Biochemist: A tryptophan sits in a loop at this site on the acyltransferase from Synechococcus sp. BS56D, beside a helical stretch bearing arginine, lysine and leucine. We start with an 81-residue minibinder.

The target sequence is MLFLTFSESLHLSMLSKALSSLNTLRIRLFSKVTVSYLRLLGADVCWTTLFYGPVSIIGDPANLSIGSHTKINHNVLINCTDLVSIGSYVTISSGVTLHTSTYQTFRVHVSAPIRIQSHVWIASSAVILPGVSIGTHSIVGALSLVTSSTPPNTVSFGSPARTIREIDSSWFNL

The starting binder is SAFDKLSEKDKVKIRLIFLALEKSAKDLQKARKRYENGDKEAKDEIIASEEGILILMAYIYAVSQSKELIKEGKELLAKYN

Predicted structure:
Amino acid sequence: MLFLTFSESLHLSMLSKALSSLNTLRIRLFSKVTVSYLRLLGADVCWTTLFYGPVSIIGDPANLSIGSHTKINHNVLINCTDLVSIGSYVTISSGVTLHTSTYQTFRVHVSAPIRIQSHVWIASSAVILPGVSIGTHSIVGALSLVTSSTPPNTVSFGSPARTIREIDSSWFNL
Amino acid sequence: SAFDKLSEKDKVKIRLIFLALEKSAKDLQKARKRYENGDKEAKDEIIASEEGILILMAYIYAVSQSKELIKEGKELLAKYN
Repeated sequence: MLFLTFSESLHLSMLSKALSSLNTLRIRLFSKVTVSYLRLLGADVCWTTLFYGPVSIIGDPANLSIGSHTKINHNVLINCTDLVSIGSYVTISSGVTLHTSTYQTFRVHVSAPIRIQSHVWIASSAVILPGVSIGTHSIVGALSLVTSSTPPNTVSFGSPARTIREIDSSWFNL
Repeated sequence: SAFDKLSEKDKVKIRLIFLALEKSAKDLQKARKRYENGDKEAKDEIIASEEGILILMAYIYAVSQSKELIKEGKELLAKYN
């Protein structure tokens, strides 16, 4: 018999749901441990911040602040050589890098703060350069290189990123 | 005291944990006040902070193996309750 009976199919469905629930619990516990670690190092990170995977921190974690209900995905790099302020209800997608320091020219090192306002979505693998502010309720497109601050309520995309449209705050289901 | 008996490395760890614990206790107190005043989103912050505080309390024991330091952590939490 290659097919499951109804009773066996129901039990497998319940097992699948239980295993998915355990994976969600694992992620939540990992996230709480990550937040606890960052707080011990002096960062100002809300307990409601959710880390889906490891984050790379460069510089001084005490320069980092993250607001409530913000989600940080896998393989995010945060350079805290200068202040990094991330607001509430922000989503930082996989592979995003935040650089508060870089070389402006060969051997000339610069640093400046980064501010990501609340209700921002930074899509996968975008790069944010020193001194950039991302306005509230804005979207940064995947693979964008953000060299200049963006206004609120905009979508910016490209390398270098440019504002390509304005959006209504209702997009964020406020 | 149980703190004075710790290695210098473990004393630093305990100080950092207590600083984080006090900040979390203050954050929880503020969240509870916001919830009492009608801010529904504060409920999530209350739950998350309580979970985080349990982790910090577990760190106190993991570093020190000291019930006395656990009692001090509970007294700190009670200050902001």

How does it sit?

Structural biologist: Its first helix lies against the target's Arg39 and Leu40, its second runs past Lys32, Ser36 and Thr48, and both reach that tryptophan, Trp47. Every structure and outcome here is a computed view of the interface, with nothing measured at the bench.

Biochemist: Each candidate is compared with the template, the best design so far. What comes of changing the binder's serine 49 to threonine?

Structural biologist: The calculation favors it, and it enters the template. Ser49, in the second helix, only grazes the target's Trp47, whereas threonine packs against it. The added methyl group probably gives the ring more nonpolar surface to rest on.

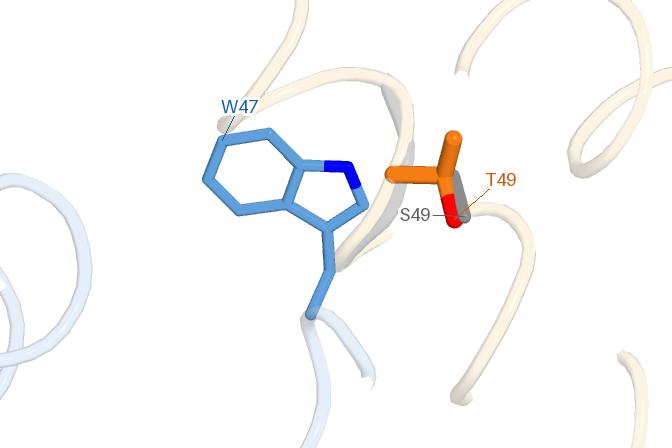
Serine 49 to threonine beside the target's Trp47, with the old side chain gray, the new one orange and target residues blue. Only one of the repeated predictions is pictured each time, with dashes for its possible hydrogen bonds; the text counts only contacts that most of the models share.

Biochemist: And serine 24 to alanine, in the first helix?

Structural biologist: That is disfavored, so serine stays. Ser24 hydrogen bonds to the target's Arg39 and Trp47. Alanine has no hydroxyl and hardly reaches either, which suggests that this spot needs a polar partner.

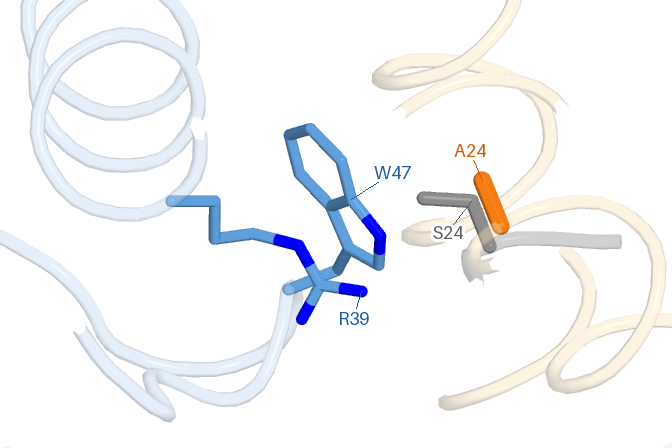
Serine 24 to alanine, with the target's Arg39 and Trp47.

Biochemist: What about leucine 19 to lysine, in the same helix?

Structural biologist: This candidate is favored and becomes the template. Neither side chain makes lasting contact with the target. Elsewhere, the binder's Glu45 gains a hydrogen bond to the target's Thr48, but any effect is indirect, and the contacts don't establish the cause.

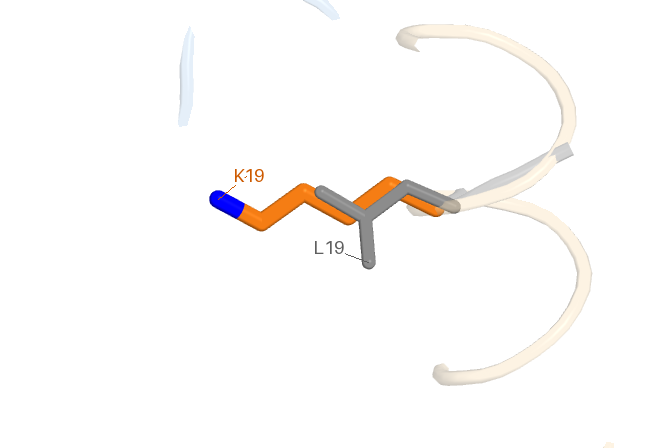
Leucine 19 to lysine, with no target residue near enough to draw.

Biochemist: How does alanine 48 to arginine fare?

Structural biologist: It is strongly disfavored by the calculation. The binder's Ala48, in the second helix, nestles against the target's Trp47 and Thr48. With arginine, the binder can't be placed with any confidence. A long, charged side chain probably has no room there.

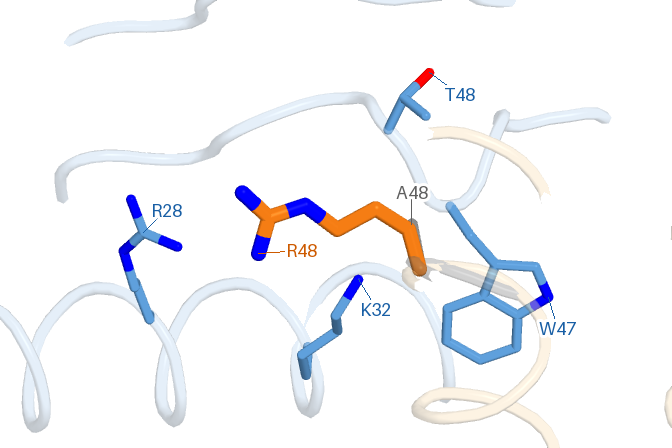
Alanine 48 to arginine, with the target's Arg28, Lys32, Trp47 and Thr48.

Biochemist: And glutamate 41 to lysine?

Structural biologist: The calculation disfavors the charge reversal. Glu41, in the second helix, hydrogen bonds to the target's Tyr89, while lysine finds no regular partner. The binder's Glu45 also goes from hydrogen bonding with Thr48 to simply resting against it. Losing these polar links may explain the drop.

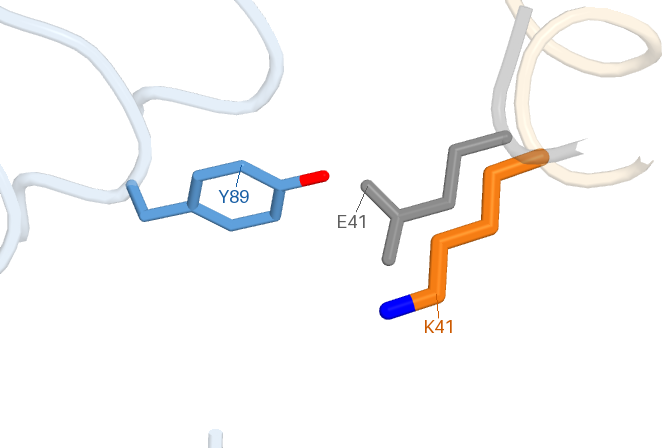
Glutamate 41 to lysine, with the target's Tyr89.

Biochemist: What does glycine 52 to alanine do?

Structural biologist: It is heavily disfavored. Gly52, in the second helix, just brushes the target's Trp47, and with alanine the prediction settles on no reliable arrangement. Alanine usually suits a helix better than glycine, so I infer that even a methyl group intrudes on space the ring needs.

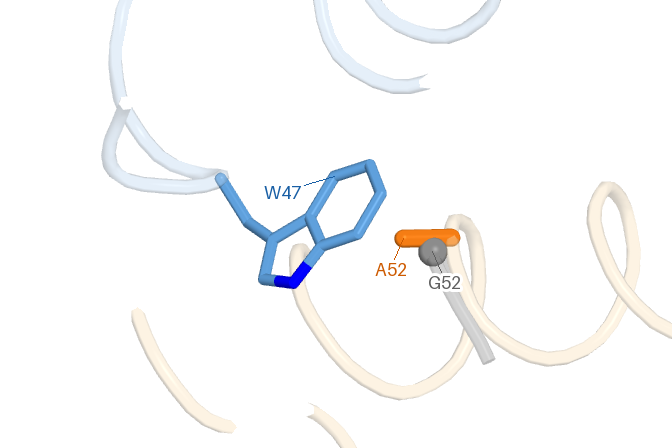
Glycine 52 to alanine, with the target's Trp47.

Biochemist: What happens with isoleucine 55 to valine?

Structural biologist: Valine is disfavored. Ile55, further along that helix, packs against the target's Lys32, whose side chain is hydrocarbon up to its charged tip. Valine only skims Lys32 and Ser36, so it seems too short to cover that surface.

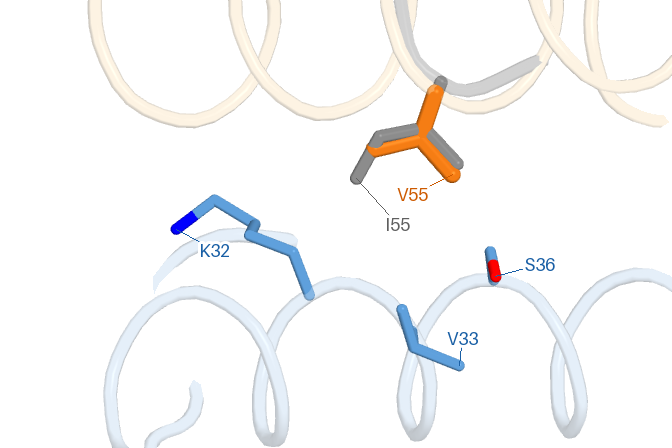
Isoleucine 55 to valine, with the target's Lys32, Val33 and Ser36.

Biochemist: And the binder's aspartate 44 to threonine?

Structural biologist: The calculation disfavors it. Both side chains, from the second helix, make only glancing contact with the target's Thr48 and His69, so the contacts offer no explanation. The negative charge may matter, or the branched threonine may sit less well in the helix.

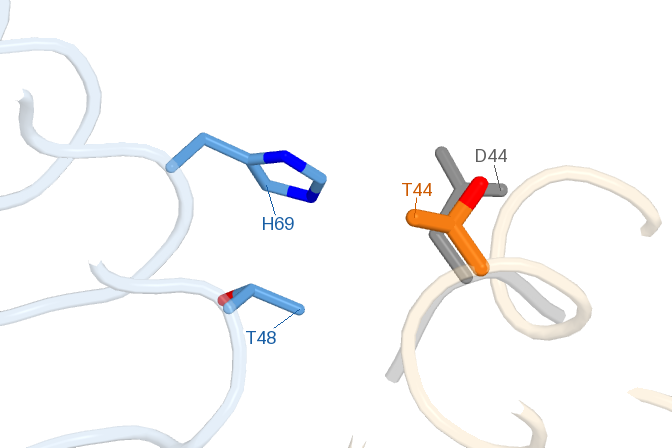
The binder's aspartate 44 to threonine, with the target's Thr48 and His69.

Biochemist: What about isoleucine 17 to valine?

Structural biologist: That candidate is disfavored too. From the first helix, either residue packs against the target's Leu40. With valine, though, the binder's Tyr59 loses its hydrogen bond and packing with the target's Ser36, and Glu45 loses its bond to Thr48. The shorter side chain may let the whole binder shift.

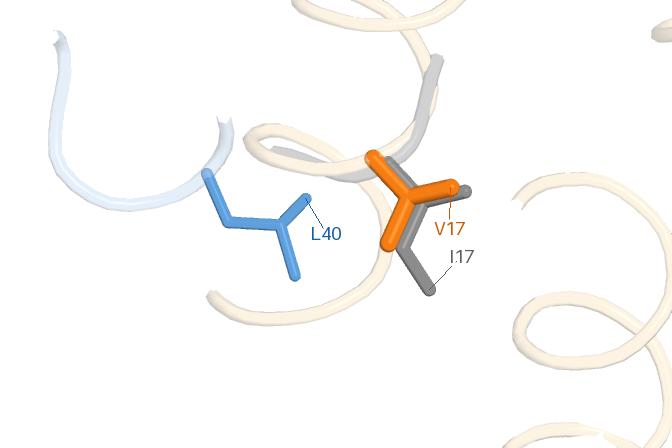
Isoleucine 17 to valine, with the target's Leu40.

Biochemist: Back at the binder's position 44, how does aspartate 44 to leucine fare?

Structural biologist: Leucine is strongly disfavored by the calculation. It packs against the target's His69, which aspartate scarcely reaches, while the Glu45 bond to Thr48 disappears. Extra contact is evidently no guarantee of improvement. Threonine and leucine both remove the carboxylate, so this polar edge may prefer an acid.

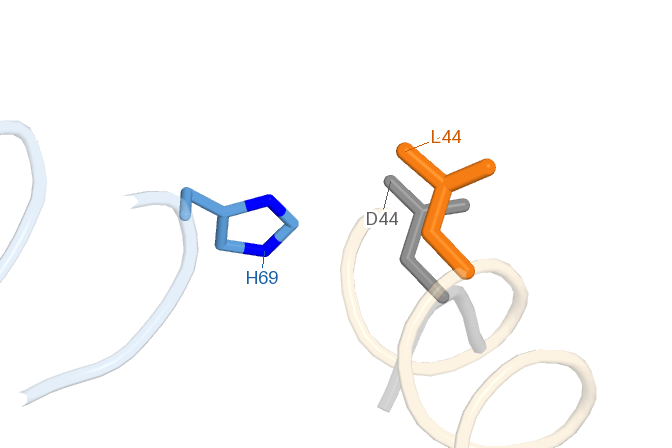
The binder's aspartate 44 to leucine, with the target's His69.

Biochemist: And lysine 23 to tyrosine?

Structural biologist: The calculation disfavors this by a wide margin. Lys23, in the first helix, forms a salt bridge with the target's own Asp44, despite lying near the positive Arg39. Tyrosine loses that bridge and only grazes Arg39, and the Glu45 bond to Thr48 goes too. The lost charge pair or the ring's bulk could be responsible.

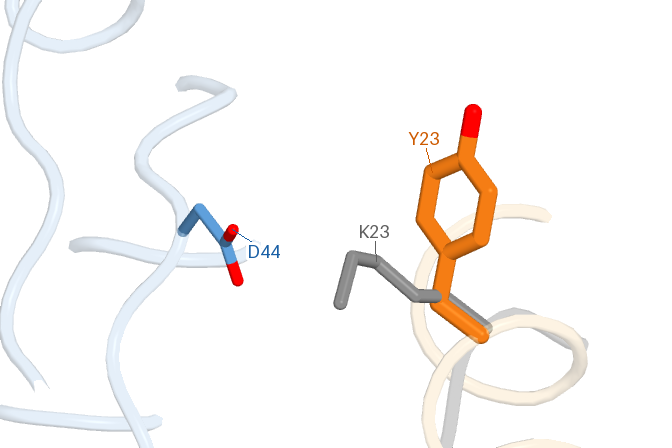
Lysine 23 to tyrosine, with the target's Asp44.

Biochemist: What comes of leucine 16 to proline?

Structural biologist: The calculation is essentially indifferent, and the template keeps leucine. Both residues barely reach the target's Leu40 from the first helix. Proline often disrupts helices, yet seems tolerated here. The Glu45 bond to Thr48 is lost without evident cost, so it is a weak explanation for other outcomes.

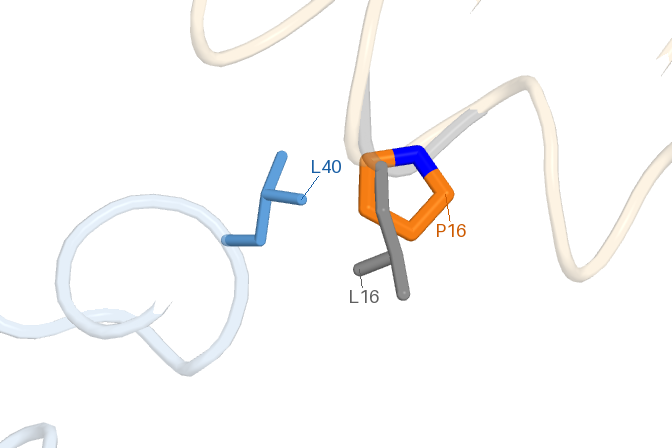
Leucine 16 to proline, with the target's Leu40.

Biochemist: How about alanine 20 to aspartate?

Structural biologist: It is strongly favored by the calculation and joins the template. Ala20, in the first helix, only brushes the target's Leu40, whereas aspartate packs against Arg39 and forms a salt bridge with it. Meanwhile the binder's Asp27 gives up its bridge to Arg39, Lys23 its bridge to the target's Asp44, and Glu45 its bond to Thr48. A well-placed acid beside the arginine apparently outweighs those losses.

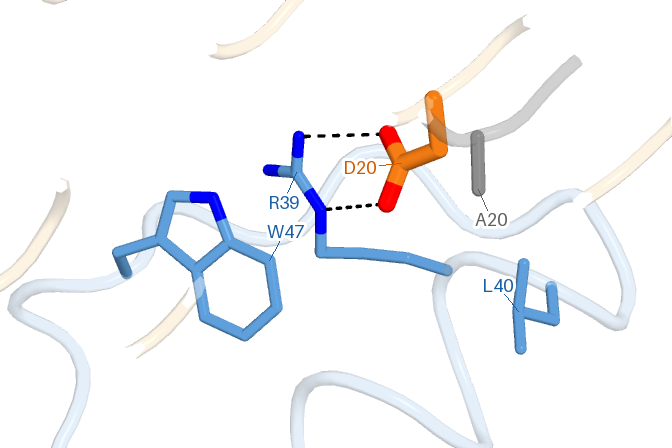
Alanine 20 to aspartate, with the target's Arg39, Leu40 and Trp47.

Biochemist: And leucine 56 to alanine?

Structural biologist: Alanine is sharply disfavored. Leu56, in the second helix, packs against the target's Trp47, and alanine no longer holds any contact with the target. The binder's Tyr59 also loses its hydrogen bond to Ser36. Removing the leucine probably leaves a gap beside the ring.

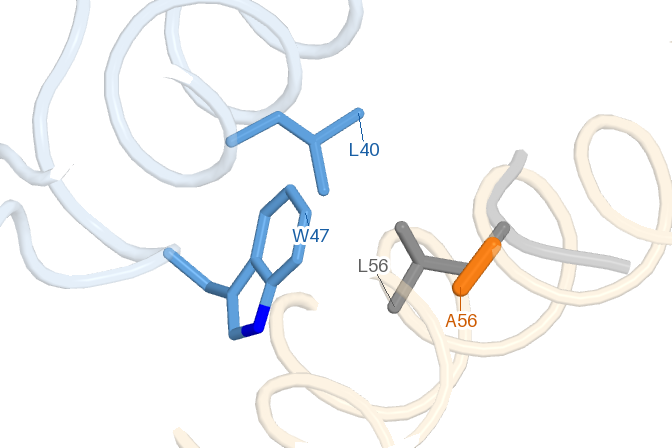
Leucine 56 to alanine, with the target's Leu40 and Trp47.

Biochemist: What does leucine 16 to arginine do?

Structural biologist: It is neither favored nor disfavored, so the template stands. Arginine, like leucine and proline, makes only passing contact with the target's Leu40. Such different side chains faring alike suggests that this position contributes little.

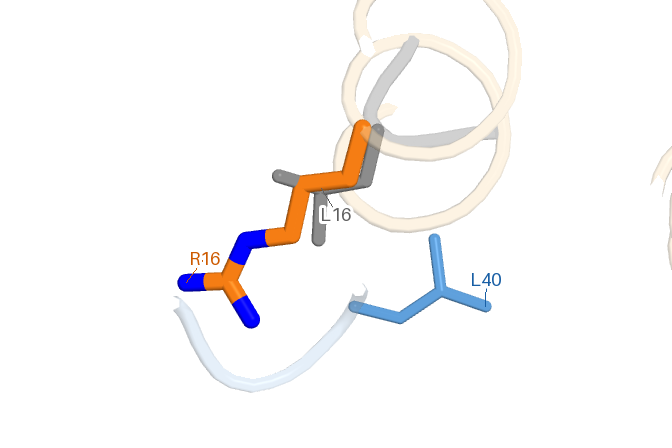
Leucine 16 to arginine, with the target's Leu40.

Biochemist: Which design is best overall?

Structural biologist: The one carrying serine 49 to threonine, leucine 19 to lysine and alanine 20 to aspartate. The calculation favors it greatly over the start and is confident about its interface.

Its sequence is SAFDKLSEKDKVKIRLIFKDLEKSAKDLQKARKRYENGDKEAKDEIIATEEGILILMAYIYAVSQSKELIKEGKELLAKYN

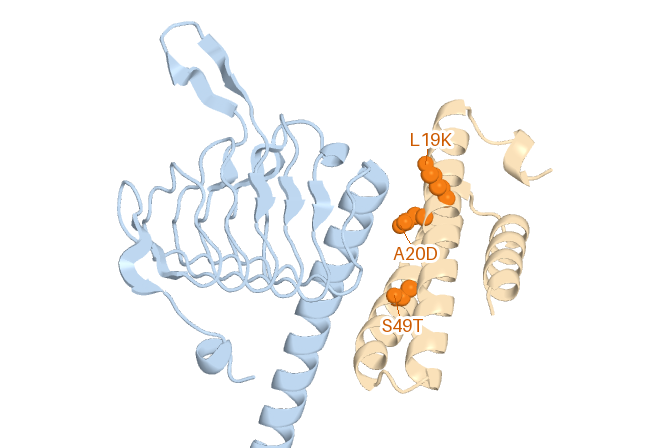
The final complex, with the target pale blue, the binder pale orange and side chains that differ from the start as orange spheres.

Biochemist: So what does this target want from a binder?

Structural biologist: The predictions favor a close fit around the target's Trp47, with the binder's Thr49 and Leu56 supplying packing, and Ala48 and Gly52 staying small. For the target's Arg39, they favor an acid at binder position 20 and a hydroxyl at 24. Isoleucine does better than valine at 17, against Leu40, and at 55, against Lys32. The binder's Glu51 pairs with Arg28 and Lys32, and its Tyr59 meets Ser36 and Leu40, though neither is varied here.

Around the edges, the predictions favor keeping the binder's Lys19, Lys23, Glu41 and Asp44, for less certain reasons, while position 16 is permissive. Above all, they argue against crowding the tryptophan, trimming the side chains that pack on the target, or swapping the binder's Lys23 or Asp44 for a bulky uncharged residue.